# An antibody Fv against a lysine-specific metallo-endopeptidase domain

The target was a lysine-specific metallo-endopeptidase domain-containing protein from Pseudomonadota: MRWARQRAIWIAKNIPSADVYFRNITAGSRSLTALLADSNIWVNFHATLNDFGVTPGAAGFATECAIGPSAFRIGRWTVLATLIHELAHCNGAPGGASTAAEDALPHCGLGTLTEFRTGVDDPHSPYTPGLSG

The starting Fv, with its heavy chain (HC) and light chain (LC) each numbered sequentially, was: VH: DVQLQESGPSLVKPSQTLSLTCSVTGDLSTVYALSWIRKFPGNRLEYMGYVAYSGDTFYNPSLKSRISITRDTSKNQYYLDLNSVTTEDTATYYCANLLLEYWGQGTLVTVSA VL: DIVLTQSPATLSVTPGNSVSLSCRASQSVGFMLHWYQQKSHESPRLLIKYISKRDSGIPSRFRGRGRGTRFRLSINSVETEDFGMYFCQQGFGEPQTFGGGTKLEIK

Predicted starting complex, target first:
């Protein structure tokens, strides 16, 4: 978890499209930089979660989200992708049929969670070939 | 289903300010930031900049201090001002959402003496 | 600025044949490479976002692929409505930029 948070901070500083996307998800949305600096947002481990992660609440703008053991079993890049996806929900991205939280990943220089679940990308390598760090 | 429509003069004289309006109707939940794009004769596209819902802006450095993008959220209208135009600013101007998924129909602006 | 170089500038094809359009970036753009179609007197239409994801309503004959700095748009079995201009676009860096376009025309 600590690596994923540190890497997300690096993304917010170095990938210009990340903060642009996060600031513009919906009315009231904040930059990824601001979300990572907010000590009132809690990212928890959820031992029984069947998915990579969850953000409670149907209306968006949550202060708590969770990451499950399946993301940790695949590797640190999947944990990072899950963190960014769930932070988008904390920032107002709707659930359900919306792709707004998944779309945060390519704006952060990462692949999509759908690609991880379908096996499009290698789950043990960086989401994008060009992402360095 | 969101609709964007550009409006404004089709002819502007050199050294004047080009001013355009983008009106947004329909599902406004899909437009929280608005971009301006132009297409020159010869099919070259240039991203000009955006204004976010917050009022924050980004402007292409190629336009230097000549560009201003503003908005009136009560009217769901967005405005482009381009100062000190020359014939090189002749183009079709489009508005689009931030992700460039929804585009207006475009408006041709000719800069001519 | 990130430069996108498209080739060829013009591609003549008989309907029913398949084509592939090239886009090269001057630096890595991650997944932020998109493809647009523009027909005469129309606005650009988003075809493919994030390298390979078709936008809603785009026929399956359109496929995007690539990684790093090299990307391609394939059109399998070109139909008469497919003729027009095709642009790649990157949203990774600021400013966003477009390629110079490929004109797809009837042979």

Every structure and outcome here came from computational prediction of the binding interface, and none was measured.

## LC Y50 and the target's D103, P106 and H107

Let's begin with HC L98S/LC Y50R. After these edits, the binder was predicted to hold the target far more loosely than the parent sequence did, which at this point was the starting design. HC L98 had rested against the target's V20 and N24. LC Y50 had lain against the target's D103, P106 and H107, making a hydrogen bond to the histidine. Serine offers little nonpolar surface and arginine has no aromatic ring, so either edit could have done the damage. The mutant had no reliable pose, leaving us no new contacts to inspect.

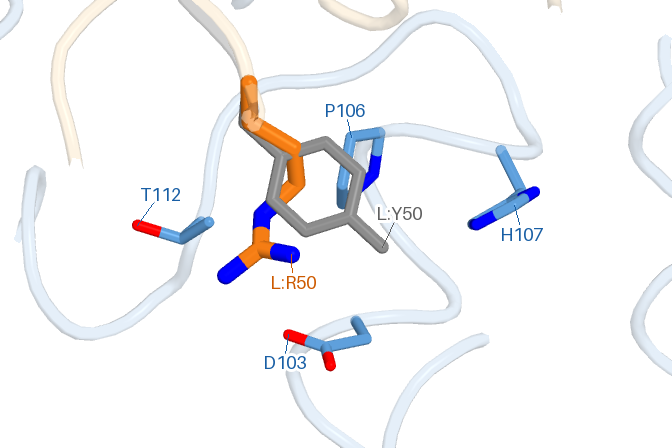
LC Y50R, laid onto the parent's pose near target D103, P106 and H107, with the old side chain gray, the new one orange and target residues blue. Throughout, dashed lines are the polar contacts of just the one model drawn; some don't hold up in repeat predictions, and the text doesn't count them.

With LC Y50H/F92R in place, predicted binding fell steeply. Histidine kept a ring at LC 50, but a smaller, more polar one that cannot reach as far as tyrosine. Meanwhile, arginine put a charge where LC F92 had leaned on the target's nonpolar I15. No dependable placement emerged, plausibly because both patches had been disturbed.

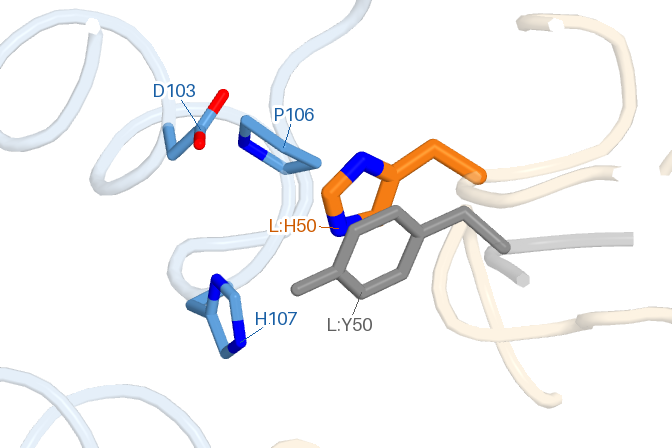
LC Y50H beside target D103, P106 and H107.

HC Y50L/LC Y50H was expected to lower affinity sharply. Keep in mind that these are different tyrosines. HC Y50 had touched the target's V20 and hydrogen-bonded to its R23, a bond that a leucine side chain cannot make. The LC edit again shrank the ring facing the target's P106 and H107, and the complex could not be modelled with confidence.

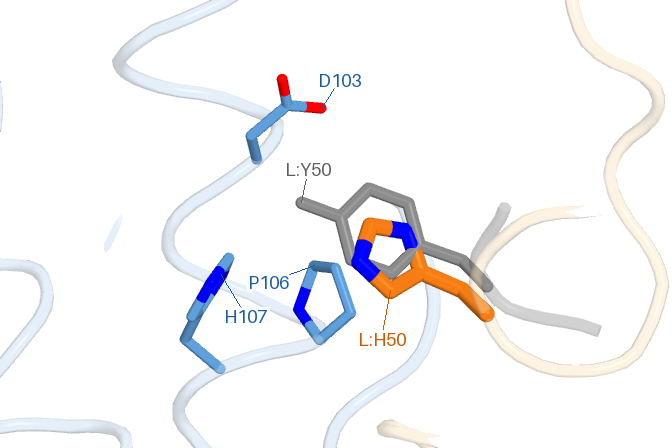
LC Y50H with target residues D103, P106 and H107.

After LC Y50K/G91N, the modelled grip was much weaker than the parent's. You might imagine lysine pairing with the target's D103, but there was no trustworthy pose to support that. A flexible chain is probably a poor substitute for a flat ring against proline. LC G91 had only grazed the target's S17, although giving a glycine a side chain can also strain a loop.

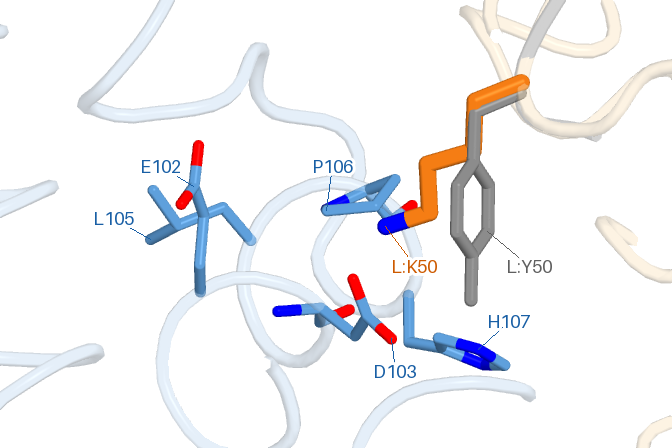
LC Y50K, laid onto the parent's pose, near target E102, D103, P106 and H107.

With HC Y32S/LC F31L/LC Y50D, computed binding dropped a long way, and the pose became uncertain. This mutant gave up aromatic rings across the site. HC Y32 had covered the target's T26 and A27, with a hydrogen bond to T26, and LC F31 had spread over the target's P106, L110, G111 and Y127. Aspartate at LC 50 would also have brought a negative charge near the target's D103. We could not tell how the cost was shared.

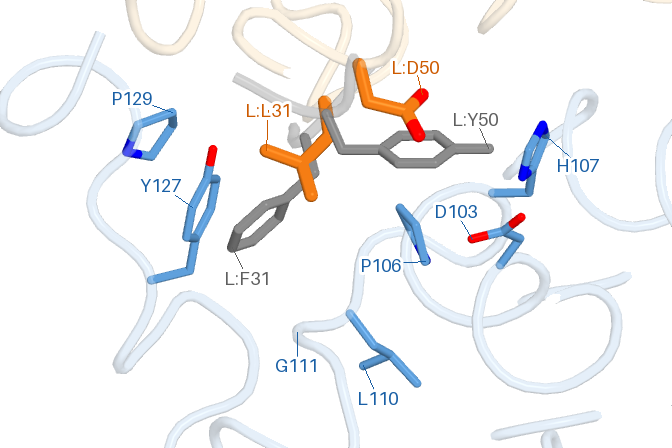
LC F31L and Y50D among target D103, P106, H107, L110, G111 and Y127.

## HC L99, LC F31 and LC F92

HC L99G/LC G30D/LC K53I was expected to reduce affinity greatly. LC G30 had made no lasting contact, and LC K53 had merely brushed the target's T99 and D103. HC L99, though, had sat against the target's Y21, and glycine removed that side chain altogether. With no reliable structure, that loss was the natural suspect, but the charge changes on the LC could also have mattered.

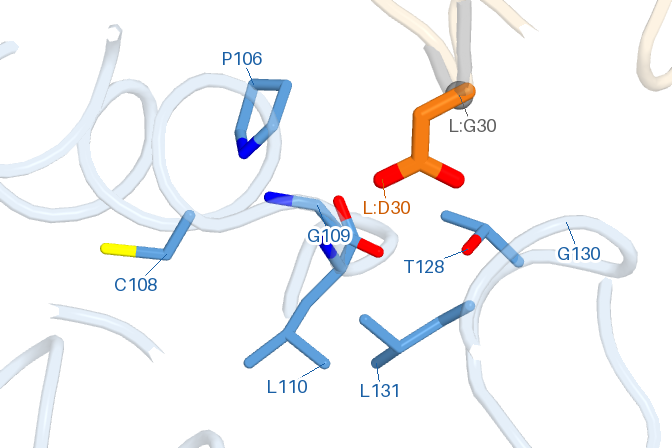
LC G30D, laid onto the parent's pose, near target P106, G109, L110 and L131.

After HC L99G/LC F31L/LC F92N, the binder was predicted to hold on far less tightly than the parent sequence. Again the leucine facing the target's Y21 was gone. LC 31 offered less surface to the target's P106 and L110, and a polar amide replaced the ring beside the target's I15. Thinning all these nonpolar contacts may explain why no convincing pose was found.

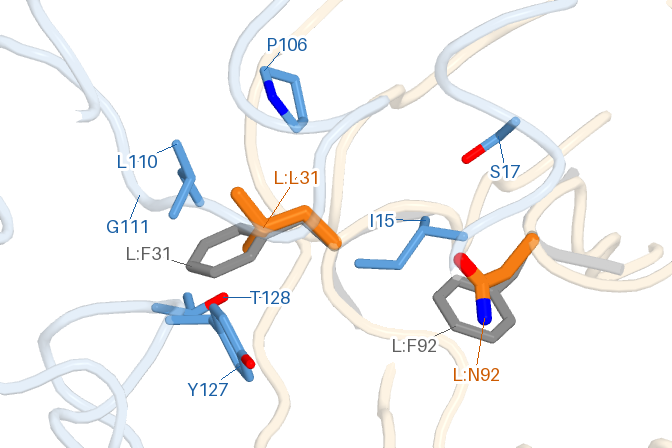
LC F31L and F92N near target I15, S17, P106, L110 and Y127.

With LC F31E/F92G in place, predicted binding again fell heavily, without a credible pose. This time the HC was untouched, so edits at these LC phenylalanines were enough by themselves. Glutamate is costly to bury against residues like the target's P106 and L110, and glycine left no side chain to cover the target's I15.

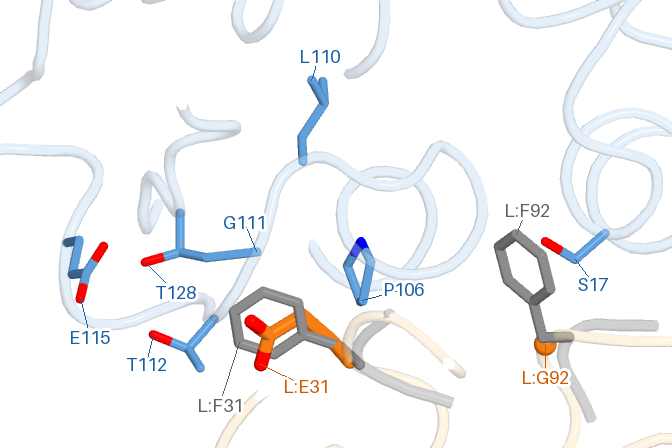
LC F31E and F92G near target S17, P106, L110 and G111.

## The HC against the target's V20 to A27

HC Y32K/L98F was expected to raise affinity for the target. At HC 98, phenylalanine kept the leucine's contacts with the target's V20 and N24 and also reached its Y21, suggesting that a larger ring suited this helix face. At HC 32, lysine gave up the target's T26 and A27, hydrogen bond included, and lay against N24 and I25 instead.

Notice what else was lost: HC Y50 no longer bonded to the target's R23, and LC M32 left the target's P106. Better packing may have outweighed those losses, though neither edit was tested alone. Both were carried forward, and this mutant became the parent sequence.

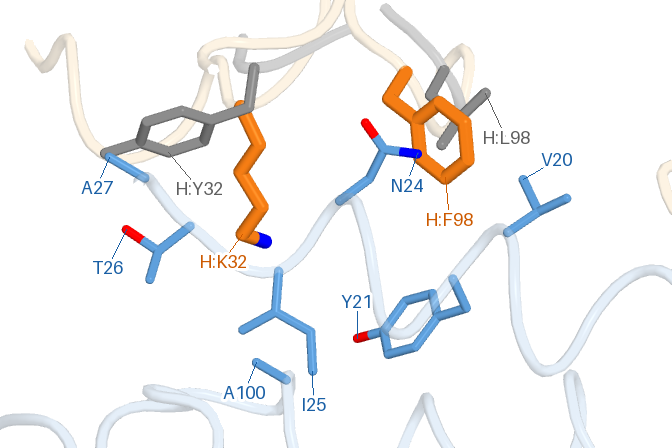
HC Y32K and L98F against target V20, Y21, N24, I25, T26 and A27.

After HC K32N/LC Y50R, the predicted hold was far looser than that of the new parent. Asparagine shortened the side chain that had reached the target's N24 and I25, while arginine once more displaced the tyrosine on the target's D103, P106 and H107. There was no dependable pose to read, but LC Y50 was becoming a recurring suspect.

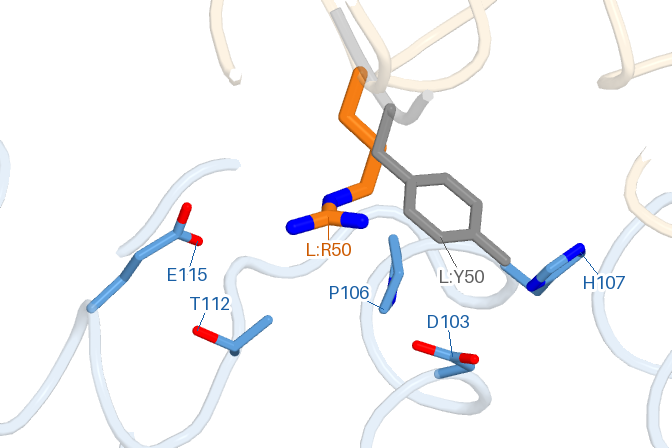
LC Y50R near target D103, P106 and H107.

## The LC loops against the target's I15 to S17 and D103 to H107

With LC M32L/K53R/G93N in place, predicted binding rose. In the parent, LC M32 had touched the target's S17 and H107, whereas leucine sat against P106 and H107. LC K53 had lacked a steady partner, but arginine formed a salt bridge with the target's D103, perhaps helped by its long reach and broad charged tip. And LC N93 met the target's P16, where glycine had made no regular contact.

So each edit brought a plausible benefit, and none could be credited separately. All three were carried into the parent sequence.

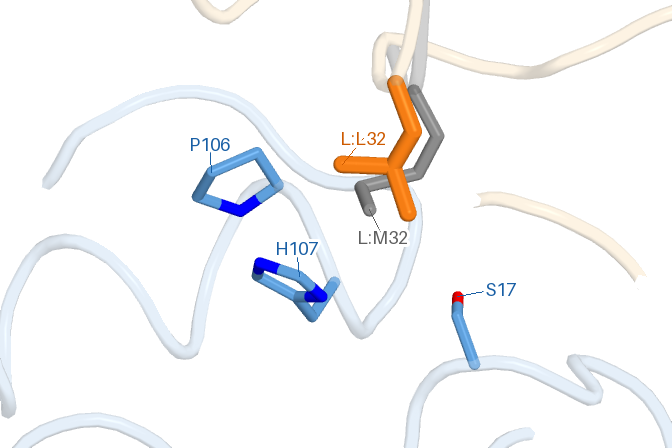
LC M32L beside target S17, P106 and H107.

LC G30L/F92Y was expected to leave affinity about where it was. LC L30 picked up the target's I15, which the glycine had not engaged. LC Y92 lost the phenylalanine's contact with that same I15, while keeping the target's P16 and a backbone-to-backbone hydrogen bond with its S17. The pose shifted as well. One reading is that I15 simply changed partners, for no net gain. The parent sequence stayed as it was.

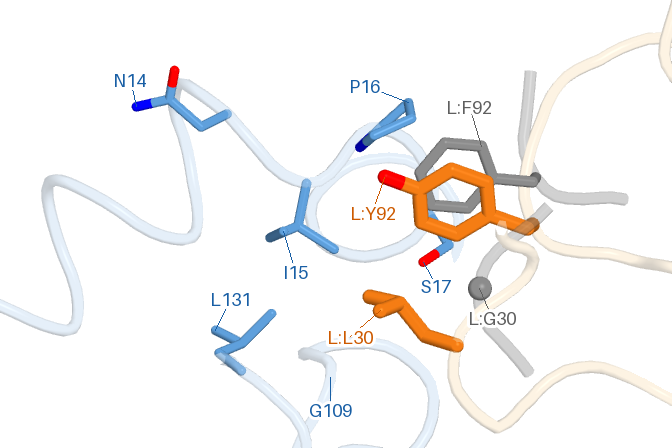
LC F92Y and G30L around target N14, I15, P16 and S17.

After LC Y50R/F92V, the binder was modelled as holding the target much more loosely than the parent, in no well-defined pose. Valine could in principle keep the backbone bond to the target's S17, but it offered less surface to I15 and P16. Every mutant that replaced LC Y50 had now suffered a large predicted loss. That pointed to the tyrosine's ring and hydrogen bond, even though another edit had always come along.

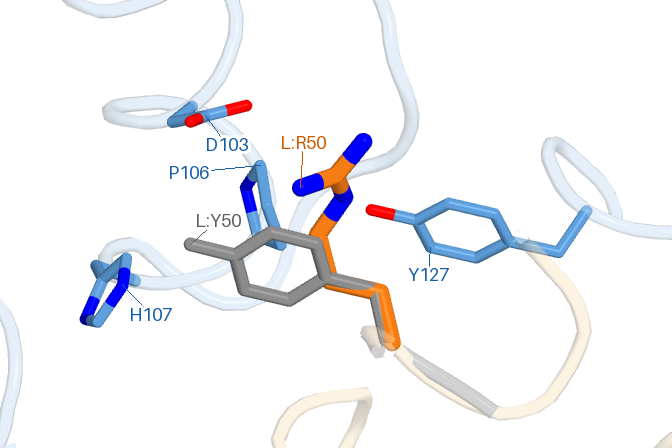
LC Y50R, laid onto the parent's pose, near target D103, P106, H107 and Y127.

## Across both chains: the target's Y21, N24 and P106

With HC L99F/LC L32G in place, computed binding fell sharply. Phenylalanine had been accepted next door at HC 98, but at HC 99 it may have been too bulky for the space leucine filled beside the target's Y21. Equally, glycine at LC 32 stripped away the side chain touching the target's P106 and H107. The uncertain structure could not distinguish crowding from a cavity.

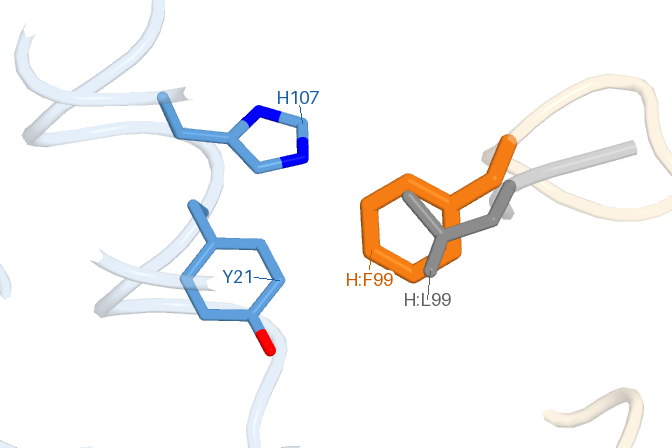
HC L99F near target Y21 and H107.

HC K32V/LC F31V/LC L32Y was expected to cost a great deal of affinity. HC K32 was by now only skimming the target's N24 and I25, so the LC edits seemed the likelier cause. Valine shrank the cover that LC F31 had given the target's P106, G109 and L110, and tyrosine may have overfilled the leucine's place against P106 and H107. No reliable pose was available to check this.

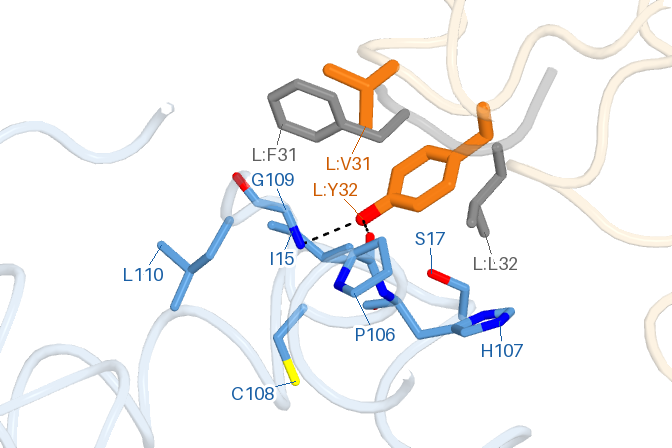
LC L32Y and F31V near target P106, H107, G109 and L110.

After HC A52N/LC F92Y, the binder was predicted to hold the target more tightly than the parent sequence did. HC A52 had hardly reached the target's N24, whereas asparagine, with an amide that both donates and accepts, made a hydrogen bond to it. Nearby, HC S54 gained a hydrogen bond to the backbone of the target's G28. LC Y92 behaved as before, keeping the target's P16 and the S17 backbone bond but letting go of I15. The new contacts pointed toward the HC edit, although it was never isolated. Both edits were kept.

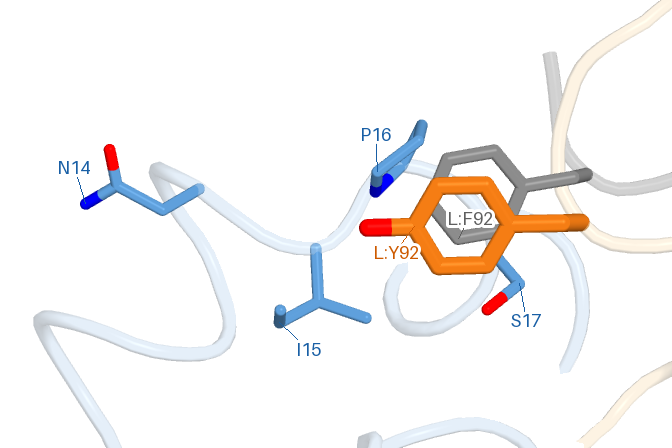
LC F92Y beside target N14, I15, P16 and S17.

## The whole interface

That mutant was the best overall, with a confidently modelled interface and far better predicted binding than the start. It carried HC Y32K/A52N/L98F and LC M32L/K53R/F92Y/G93N.

Its sequence was: VH: DVQLQESGPSLVKPSQTLSLTCSVTGDLSTVKALSWIRKFPGNRLEYMGYVNYSGDTFYNPSLKSRISITRDTSKNQYYLDLNSVTTEDTATYYCANFLLEYWGQGTLVTVSA VL: DIVLTQSPATLSVTPGNSVSLSCRASQSVGFLLHWYQQKSHESPRLLIKYISRRDSGIPSRFRGRGRGTRFRLSINSVETEDFGMYFCQQGYNEPQTFGGGTKLEIK

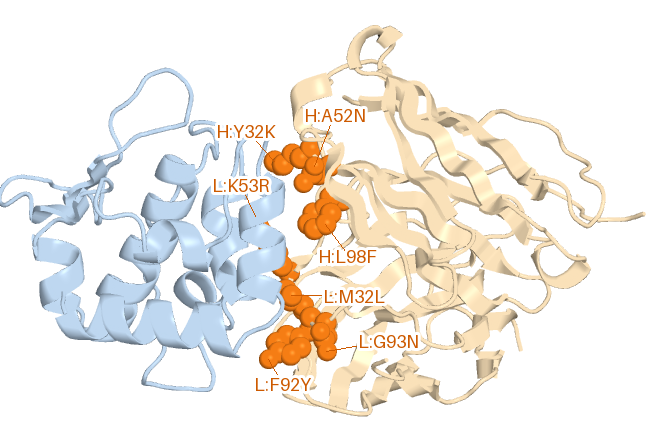
The whole final complex, with the target pale blue, the binder pale orange and side chains that differ from the start as orange spheres.

So what did this target want? Around its P106 and H107, the predictions favored a tyrosine at LC 50 that both packed and hydrogen-bonded, a phenylalanine at LC 31 extending toward L110, and a medium-sized nonpolar residue at LC 32. Arginine at LC 53 supplied the countercharge for the target's D103.

On the target's V20, Y21 and N24, they favored phenylalanine at HC 98 and leucine at HC 99, with HC Y50 and N52 as hydrogen-bond partners for N24. HC Y53 and S54 met the target's A27 and G28. At the target's P16 and S17, they favored an aromatic residue at LC 92 with its backbone bond intact, and asparagine at LC 93.

They argued against replacing LC Y50 with histidine or a charged residue, shrinking LC F31, removing the ring at LC 92, or making large size changes at HC 99 and LC 32. Because every mutant combined edits, those warnings remained inferences. The broad pattern the predictions favored was to keep the nonpolar patches covered and add polar partners around them.